The starting design is an antibody Fv, made of heavy-chain (HC) and light-chain (LC) variable domains, modelled against the 50S ribosomal protein L30 of a Bdellovibrionales bacterium.

Target sequence: MESDQQLPEKIEVRQIRGTVCRTQKVRRTLAALGLGRIGKSKVLPANPAVVGMIRSVRHLVEVKPAKE

Starting design: VH: EVQLVQSGAEVKKPGSSVKVSCKASGYGVVLGSRHWVRQAPGQSLEWIGYIHRFLDGIDYNQKFKNRATLTVDNPTNTAYMELSSLRSEDTAFYYCVNKAWDSYYWGQGTLVTVSS VL: DIQLTQSPSTLSASVGDRVTITCRASESDYDADDDGLTWFQQKPGKAPKLLMYAATIRASGVPSRFSGSGSGTEFTLTISSLQPDDFATYYCQQTLGSPESFGQGTKVEVK

Predicted complex (target, then binder):
Amino acid sequence: MESDQQLPEKIEVRQIRGTVCRTQKVRRTLAALGLGRIGKSKVLPANPAVVGMIRSVRHLVEVKPAKE
Amino acid sequence: EVQLVQSGAEVKKPGSSVKVSCKASGYGVVLGSRHWVRQAPGQSLEWIGYIHRFLDGIDYNQKFKNRATLTVDNPTNTAYMELSSLRSEDTAFYYCVNKAWDSYYWGQGTLVTVSS
Amino acid sequence: DIQLTQSPSTLSASVGDRVTITCRASESDYDADDDGLTWFQQKPGKAPKLLMYAATIRASGVPSRFSGSGSGTEFTLTISSLQPDDFATYYCQQTLGSPESFGQGTKVEVK
Repeated sequence: MESDQQLPEKIEVRQIRGTVCRTQKVRRTLAALGLGRIGKSKVLPANPAVVGMIRSVRHLVEVKPAKE
Repeated sequence: EVQLVQSGAEVKKPGSSVKVSCKASGYGVVLGSRHWVRQAPGQSLEWIGYIHRFLDGIDYNQKFKNRATLTVDNPTNTAYMELSSLRSEDTAFYYCVNKAWDSYYWGQGTLVTVSS
Repeated sequence: DIQLTQSPSTLSASVGDRVTITCRASESDYDADDDGLTWFQQKPGKAPKLLMYAATIRASGVPSRFSGSGSGTEFTLTISSLQPDDFATYYCQQTLGSPESFGQGTKVEVK
């Protein structure tokens, strides 16, 4: 139905790159997402605030739908 | 399950353009990065670029930066790869891929043949 | 740009053989640590299929006879006991540098 076009309520975010040569703002954003180290994953709500934070570090993370 | 369906094979003359479509469906498919990769017959794979609708990301292999254009039509969730100024060396299978770190969903491939 | 060189380019083997394929990167991506090296299997007329990610982790549904190892600039894919379904071409890929790149492939064929 419409479910294959909708954003899931929760998303899994994984950090795939480190913070070497990154600003303190980037490090604080990763920490606020519950990340900070390569390979760490978190399941987060896909609300505008969380999505905005993920976009600000888009080059350091990847995203997929969370399992429910 | 994620499914990617590409447009059909094309025969093109040198100097023209081609636009390959890739319609994606499946739960959460918008979260994946949409990549384009080509493979000349009997050769290895070559990365063209990606577009990420959800994260507003886009990047190109510099080899193709002046000739390739990646877009997504949001209502239909259809990605497009347009390659201009075609040469015989551009003859290849063109694949779209929806991916994350542990999952790759490939389209069926689109053969583009460039010959006079 | 990160160049990936596979060896051998072609490998003749029999069912039951242990097969080892090497992928060497021209440089290490110090920023990415080890999560970018990926292995694919491709059969004629088909799109590639994911085998390994993060150098050492098998993708879902991949038999345990496939294993990956290595770090830095040297990576290895091993098939512990080759099966008839394993005759195919294998590619490594790095996804953390730009452009992303693939090895030239290793064809595993019947001896």

All structures and binding effects described here are computed, not measured. Numbering is sequential along each chain and follows no antibody scheme.

The HC supplies most of the interface. Its CDR-H1 lies against the target's Pro8, Pro65 and neighboring residues, CDR-H2 reaches the helical residues from Val51 to Arg58, and CDR-H3 covers the strands carrying Glu12, Arg14 and Glu62 to Lys64. The LC meets the target at Arg14 and Arg17.

## Round 1: HC K99Y

HC Lys99, in CDR-H3, only grazes the target's Glu62. Once K99Y is introduced, the binder is predicted to hold the target more loosely, and the starting design remains the running best.

The tyrosine also just brushes Glu62, but the pose shifts. HC Ser33 and His52 gain hydrogen bonds to Glu62, while HC Leu31 comes off the target's Ile11, Val63 and Lys64. The polar gains apparently do not repay the lost packing.

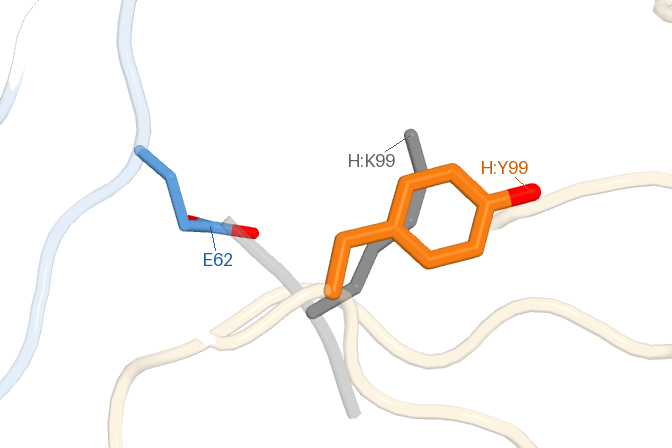
HC K99Y near target Glu62, with the old binder laid onto the new pose, the old side chain gray, the new one orange and target residues blue. In every panel, a dashed line is a polar contact in that particular model; some don't hold up in repeat predictions, and the text doesn't count them.

## Round 2: LC D35Y

LC Asp35, in CDR-L1, forms a salt bridge with the target's Arg14. The net result of D35Y is essentially unchanged predicted binding, so the running best stands.

The tyrosine gives up the bridge and rests on the target's Ile38 and Gly39. Either the new packing offsets the loss, or the bridge contributes little.

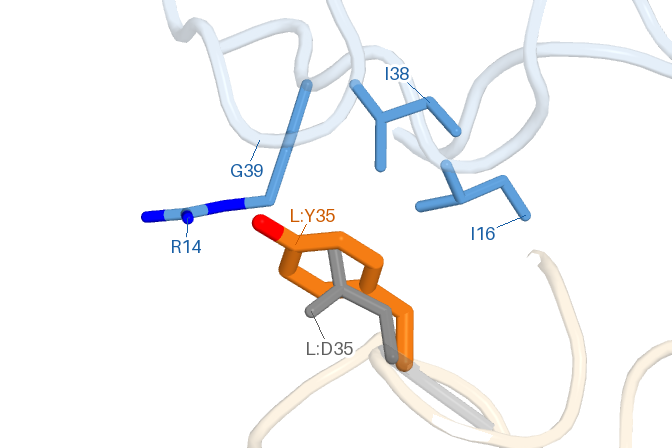
LC D35Y with target Arg14, Ile16, Ile38 and Gly39.

## Round 3: LC L96F

LC Leu96, in CDR-L3, makes a backbone hydrogen bond with the target's Arg17. The L96F replacement is about neutral for computed affinity and is not kept.

The phenylalanine hardly reaches Arg17, but neighboring LC Thr95 picks up a backbone hydrogen bond to it. One bond seems to stand in for the other.

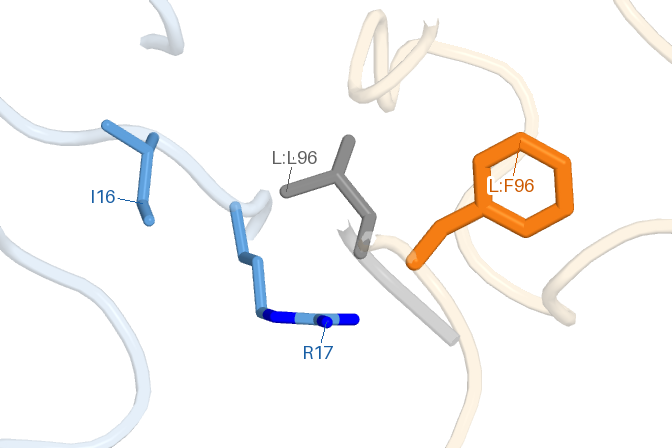
LC L96F with target Ile16 and Arg17.

## Round 4: HC F54D

HC Phe54, in CDR-H2, sits against the target's Leu7, Ile11, Val51 and Val63 and has a backbone hydrogen bond with Arg55. For the F54D variant, the modelled interface binds far worse, and the replacement is discarded.

No reliable pose emerges, so new contacts cannot be assigned. A small, charged side chain is probably a poor substitute for a ring in such hydrophobic surroundings.

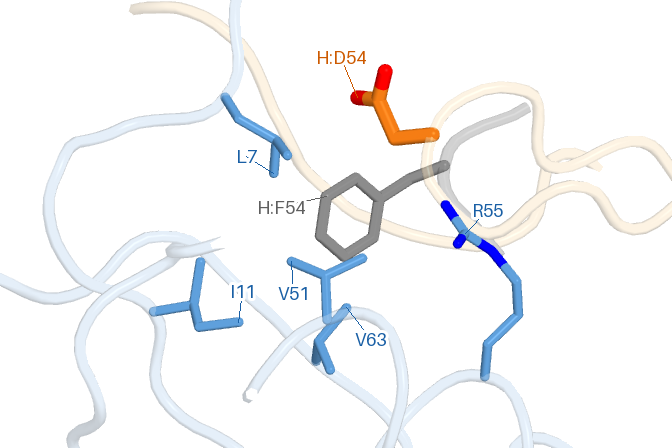
HC F54D with target Leu7, Ile11, Val51, Arg55 and Val63.

## Round 5: HC Y27L

HC Tyr27, in CDR-H1, lies on the target's Pro8 and Pro65. With Y27L in place, the binder is expected to bind more loosely, and the tyrosine is retained.

The leucine finds no lasting contact, and a new salt bridge between LC Asp29 and the target's Arg17 does not compensate. Aromatic rings stack well on prolines, which a shorter, branched side chain may be unable to imitate.

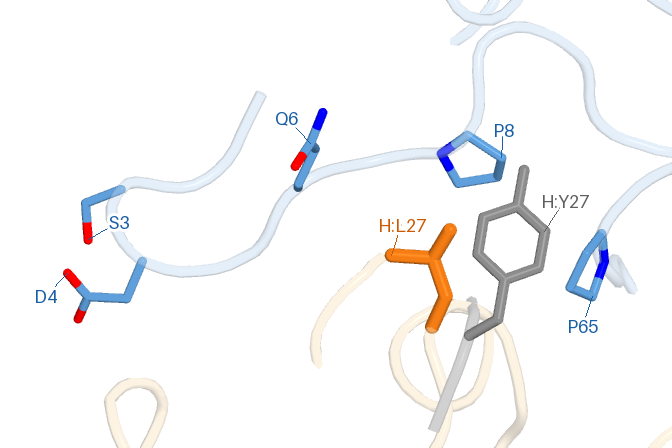
HC Y27L with target Asp4, Gln6, Pro8 and Pro65.

## Round 6: HC L55Y

HC Leu55, in CDR-H2, nestles against the target's helical Ile54 and Arg58, with a backbone hydrogen bond to the latter. The outcome for L55Y is much poorer predicted binding, and the running best is unchanged.

The complex cannot be placed with confidence. The longer, rigid tyrosine may not fit beside the helix, and could dislodge the adjacent HC Phe54 as well.

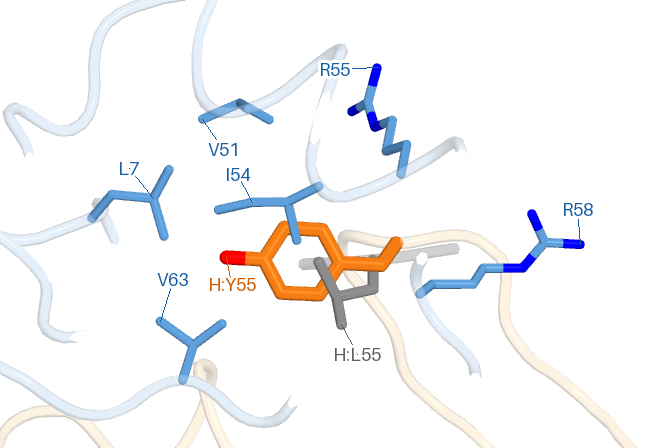
HC L55Y with target Val51, Ile54, Arg55 and Arg58.

## Round 7: HC G26N

HC Gly26, in CDR-H1, makes only glancing contact with the target's Asp4. The G26N replacement reduces computed affinity and is dropped.

The asparagine has no stable partner. Although LC Leu96 gains packing on the target's Arg17, HC Tyr27 leaves Pro65 and LC Asp35 loses its bridge to Arg14. Glycine may permit a loop shape that positions the tyrosine next to it.

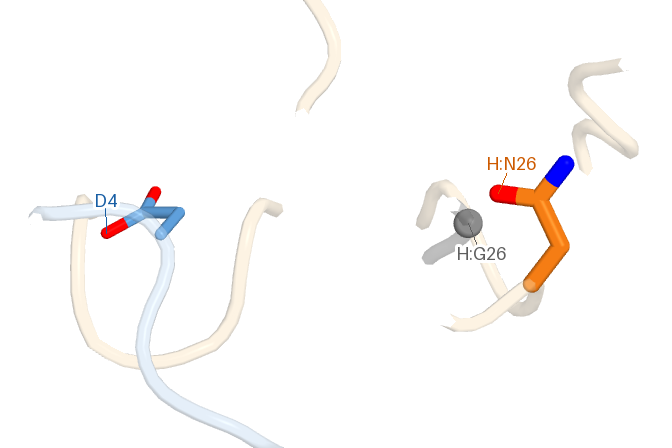
HC G26N with target Asp4.

## Round 8: HC D102Q

HC Asp102, in CDR-H3, forms a salt bridge with the target's Lys64. For the D102Q variant, the interface is predicted to bind worse, so the aspartate stays.

The neutral glutamine merely skims the target's Arg14. HC Leu31 also loses its hold on Val63, while LC Asp29 gains a bridge to Arg17. The charge pair with Lys64 likely helps seat the HC on this strand.

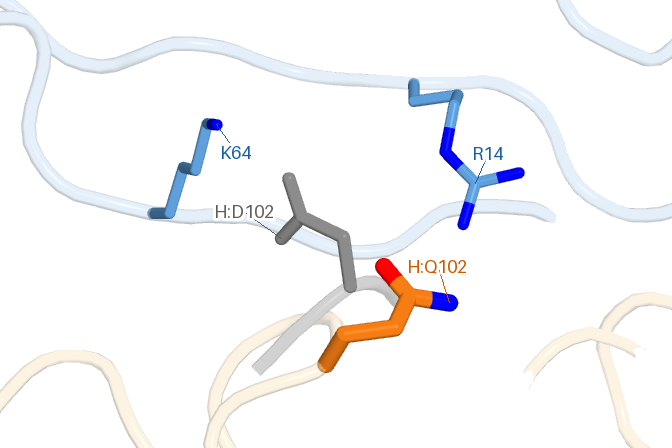
HC D102Q with target Arg14 and Lys64.

## Round 9: HC F54Q

HC Phe54 contacts the patch formed by the target's Leu7, Ile11, Val51 and Val63, and bonds to Arg55 through the backbone. Once F54Q is made, the binder is predicted to bind far more loosely, and the replacement is rejected.

As with aspartate, the pose is too uncertain to interpret. Since glutamine is uncharged, charge alone cannot account for both results. The likelier common cause is the loss of a large hydrophobic side chain.

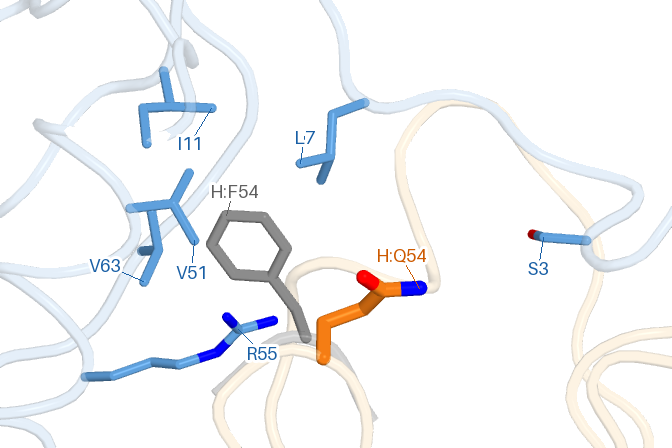
HC F54Q with target Leu7, Ile11, Val51, Arg55 and Val63.

## Round 10: HC Y27G

Y27G removes the HC side chain that covers the target's Pro8 and Pro65. The result is poorer modelled binding, leaving the starting design as the running best.

The glycine keeps no consistent contact, and added packing of LC Leu96 on the target's Arg17 does not make up the difference. Together with the leucine variant, this suggests that the position needs a ring's reach and flat face.

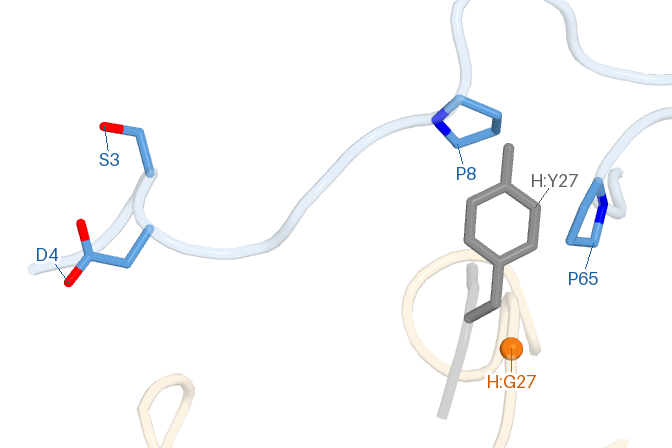
HC Y27G with target Asp4, Pro8 and Pro65.

## Round 11: HC D56R

HC Asp56, in CDR-H2, lies at the fringe of the target's Arg55 and Arg58. The D56R replacement enhances predicted affinity, and this variant becomes the running best.

The new arginine packs against the target's Arg55 despite their like charges, and LC Leu96 gains contact with Ile16. Simple electrostatics would favor the aspartate, but it hardly engages either arginine. The longer side chain may supply enough contact to outweigh the repulsion, as arginines can when they stack.

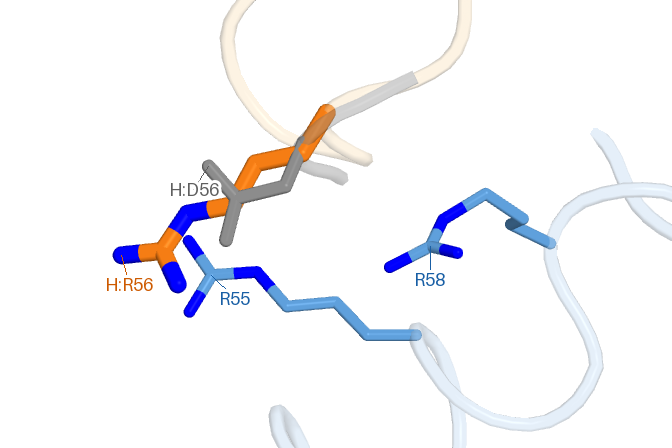
HC D56R with target Arg55 and Arg58.

## Round 12: HC G32F

HC Gly32, in CDR-H1, has no persistent contact with the target. For the G32F variant, the computed interface binds better, and the new running best carries both D56R and G32F.

The phenylalanine settles on the target's Lys64 and Pro65, and HC Tyr27 extends to Glu68. Some polar contacts of the previous running best disappear: the hydrogen bonds from HC Arg53 and Pro75 to the target's Gln5, and a salt bridge from HC Lys99 to Glu62. Covering the proline and the lysine's aliphatic stem appears to be worth more.

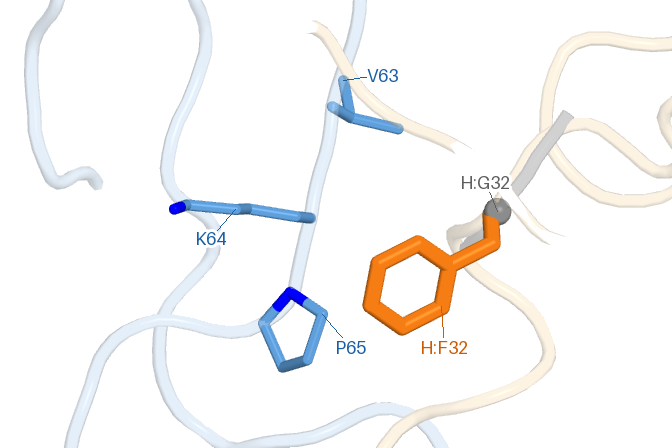
HC G32F with target Val63, Lys64 and Pro65.

## Round 13: LC D34V

LC Asp34, in CDR-L1, rests against the target's Ile38. With D34V introduced, the binder is expected to bind about as before, and the running best keeps its aspartate.

Although valine is a plausible partner for isoleucine, it makes no sustained contact with the target. The original contact therefore seems to count for little.

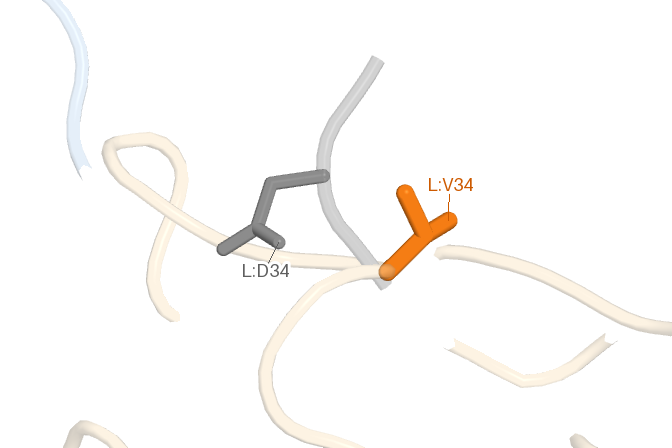
LC D34V, with the old binder laid onto the new pose and no target residue near enough to draw.

## Round 14: HC W101F

HC Trp101, in CDR-H3, spans the target's Glu12, Arg14, Glu62, Val63 and Lys64, with a backbone hydrogen bond to Glu62. On balance, W101F gives poorer predicted binding and is set aside.

The phenylalanine keeps the same partners and the backbone bond, and HC Ser103 even gains a hydrogen bond to Lys64. The contacts thus do not explain the decline, though the smaller ring may cover the strands less fully.

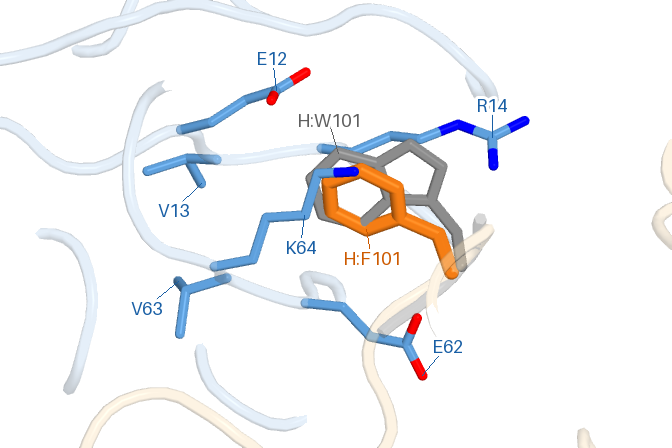
HC W101F with target Glu12, Arg14, Glu62, Val63 and Lys64.

## Round 15: LC D31N

LC Asp31, in CDR-L1, lightly touches the target's Arg17, Gly18, Val20 and Ile38. The D31N replacement is roughly neutral for modelled affinity and is not carried forward.

The asparagine still grazes Gly18 and Ile38, while HC Tyr27 loses contact with the target's Glu68. Neither that contact nor the charge at this LC position appears important.

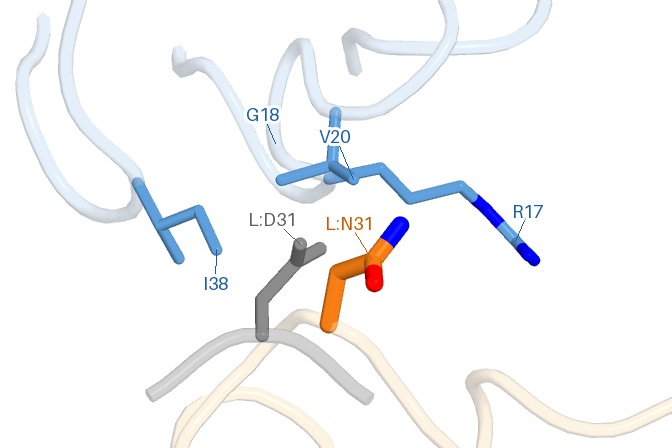
LC D31N with target Arg17, Gly18, Val20 and Ile38.

## Round 16: LC A32D

LC Ala32, also in CDR-L1, does not regularly meet the target. For the A32D variant, the interface is predicted to bind much the same, so the running best stands.

The aspartate likewise stays clear of the target, and its charge presumably has no partner within range.

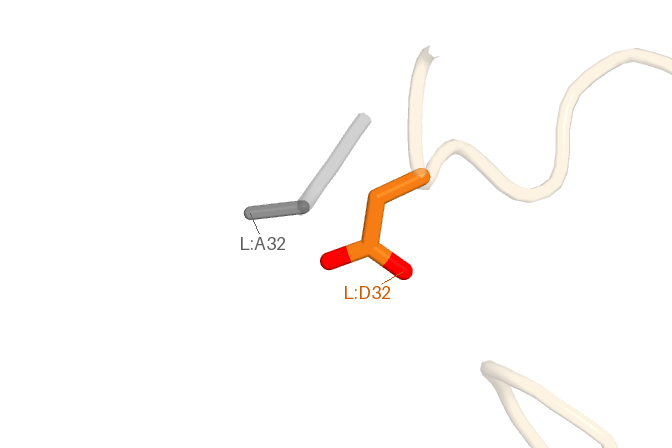
LC A32D, with the old binder laid onto the new pose and no target residue close enough to show.

## Round 17: HC W101Q

HC Trp101 lies across the target's Glu12, Arg14 and Glu62 to Lys64. Once W101Q is made, the binder is predicted to bind far more loosely, and the tryptophan is retained.

The glutamine packs against and hydrogen-bonds to Arg14, and the backbone bond to Glu62 survives, but the rest of the packing is gone. The order of tryptophan, then phenylalanine, then glutamine suggests that broad aromatic coverage matters more here than an added polar bond.

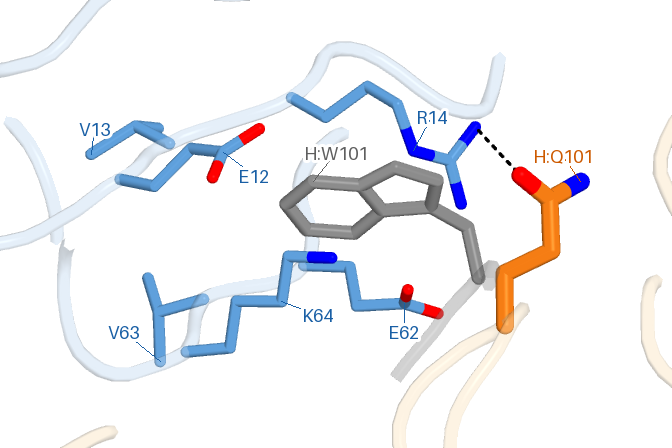
HC W101Q with target Glu12, Arg14, Glu62, Val63 and Lys64.

## The final design

The overall best is the round 12 design, carrying HC D56R and G32F. Its predicted binding is far better than that of the start, and its interface is modelled with confidence.

Final design: VH: EVQLVQSGAEVKKPGSSVKVSCKASGYGVVLFSRHWVRQAPGQSLEWIGYIHRFLRGIDYNQKFKNRATLTVDNPTNTAYMELSSLRSEDTAFYYCVNKAWDSYYWGQGTLVTVSS VL: DIQLTQSPSTLSASVGDRVTITCRASESDYDADDDGLTWFQQKPGKAPKLLMYAATIRASGVPSRFSGSGSGTEFTLTISSLQPDDFATYYCQQTLGSPESFGQGTKVEVK

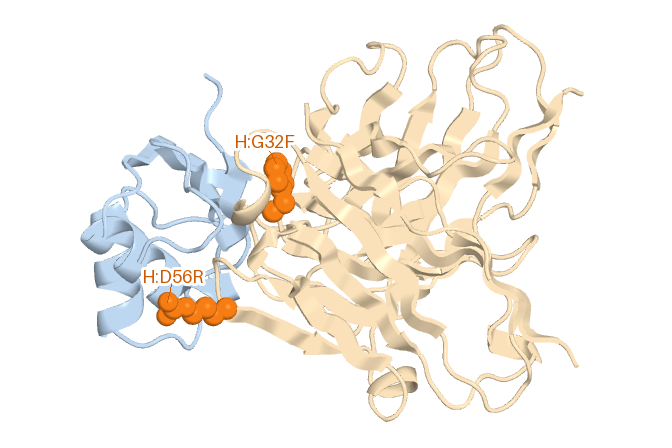
The whole final complex, with the target pale blue, the binder pale orange and the side chains changed by HC D56R and G32F as orange spheres.

## What the target wants

The predictions favor an interface carried by HC packing, much of it aromatic. Phe54 suits the target's hydrophobic patch of Leu7, Ile11, Val51 and Val63, and Trp101 suits the strand surface from Glu12 and Arg14 to Lys64. Tyr27 and Phe32 cover the region of target Pro8, Lys64 and Pro65, alongside Leu31. Against the target's helix, the models prefer leucine to tyrosine at HC position 55 and arginine to aspartate at 56. HC Asp102 supplies a useful negative charge opposite target Lys64.

The predictions most strongly disfavor aspartate or glutamine at HC position 54, glutamine at 101 and tyrosine at 55. They also argue against shrinking HC Tyr27 or Trp101, and for keeping HC Gly26 and Lys99, which scarcely touch the target but may support the pose. The LC positions tested tolerate their replacements, with no clear gain in predicted binding.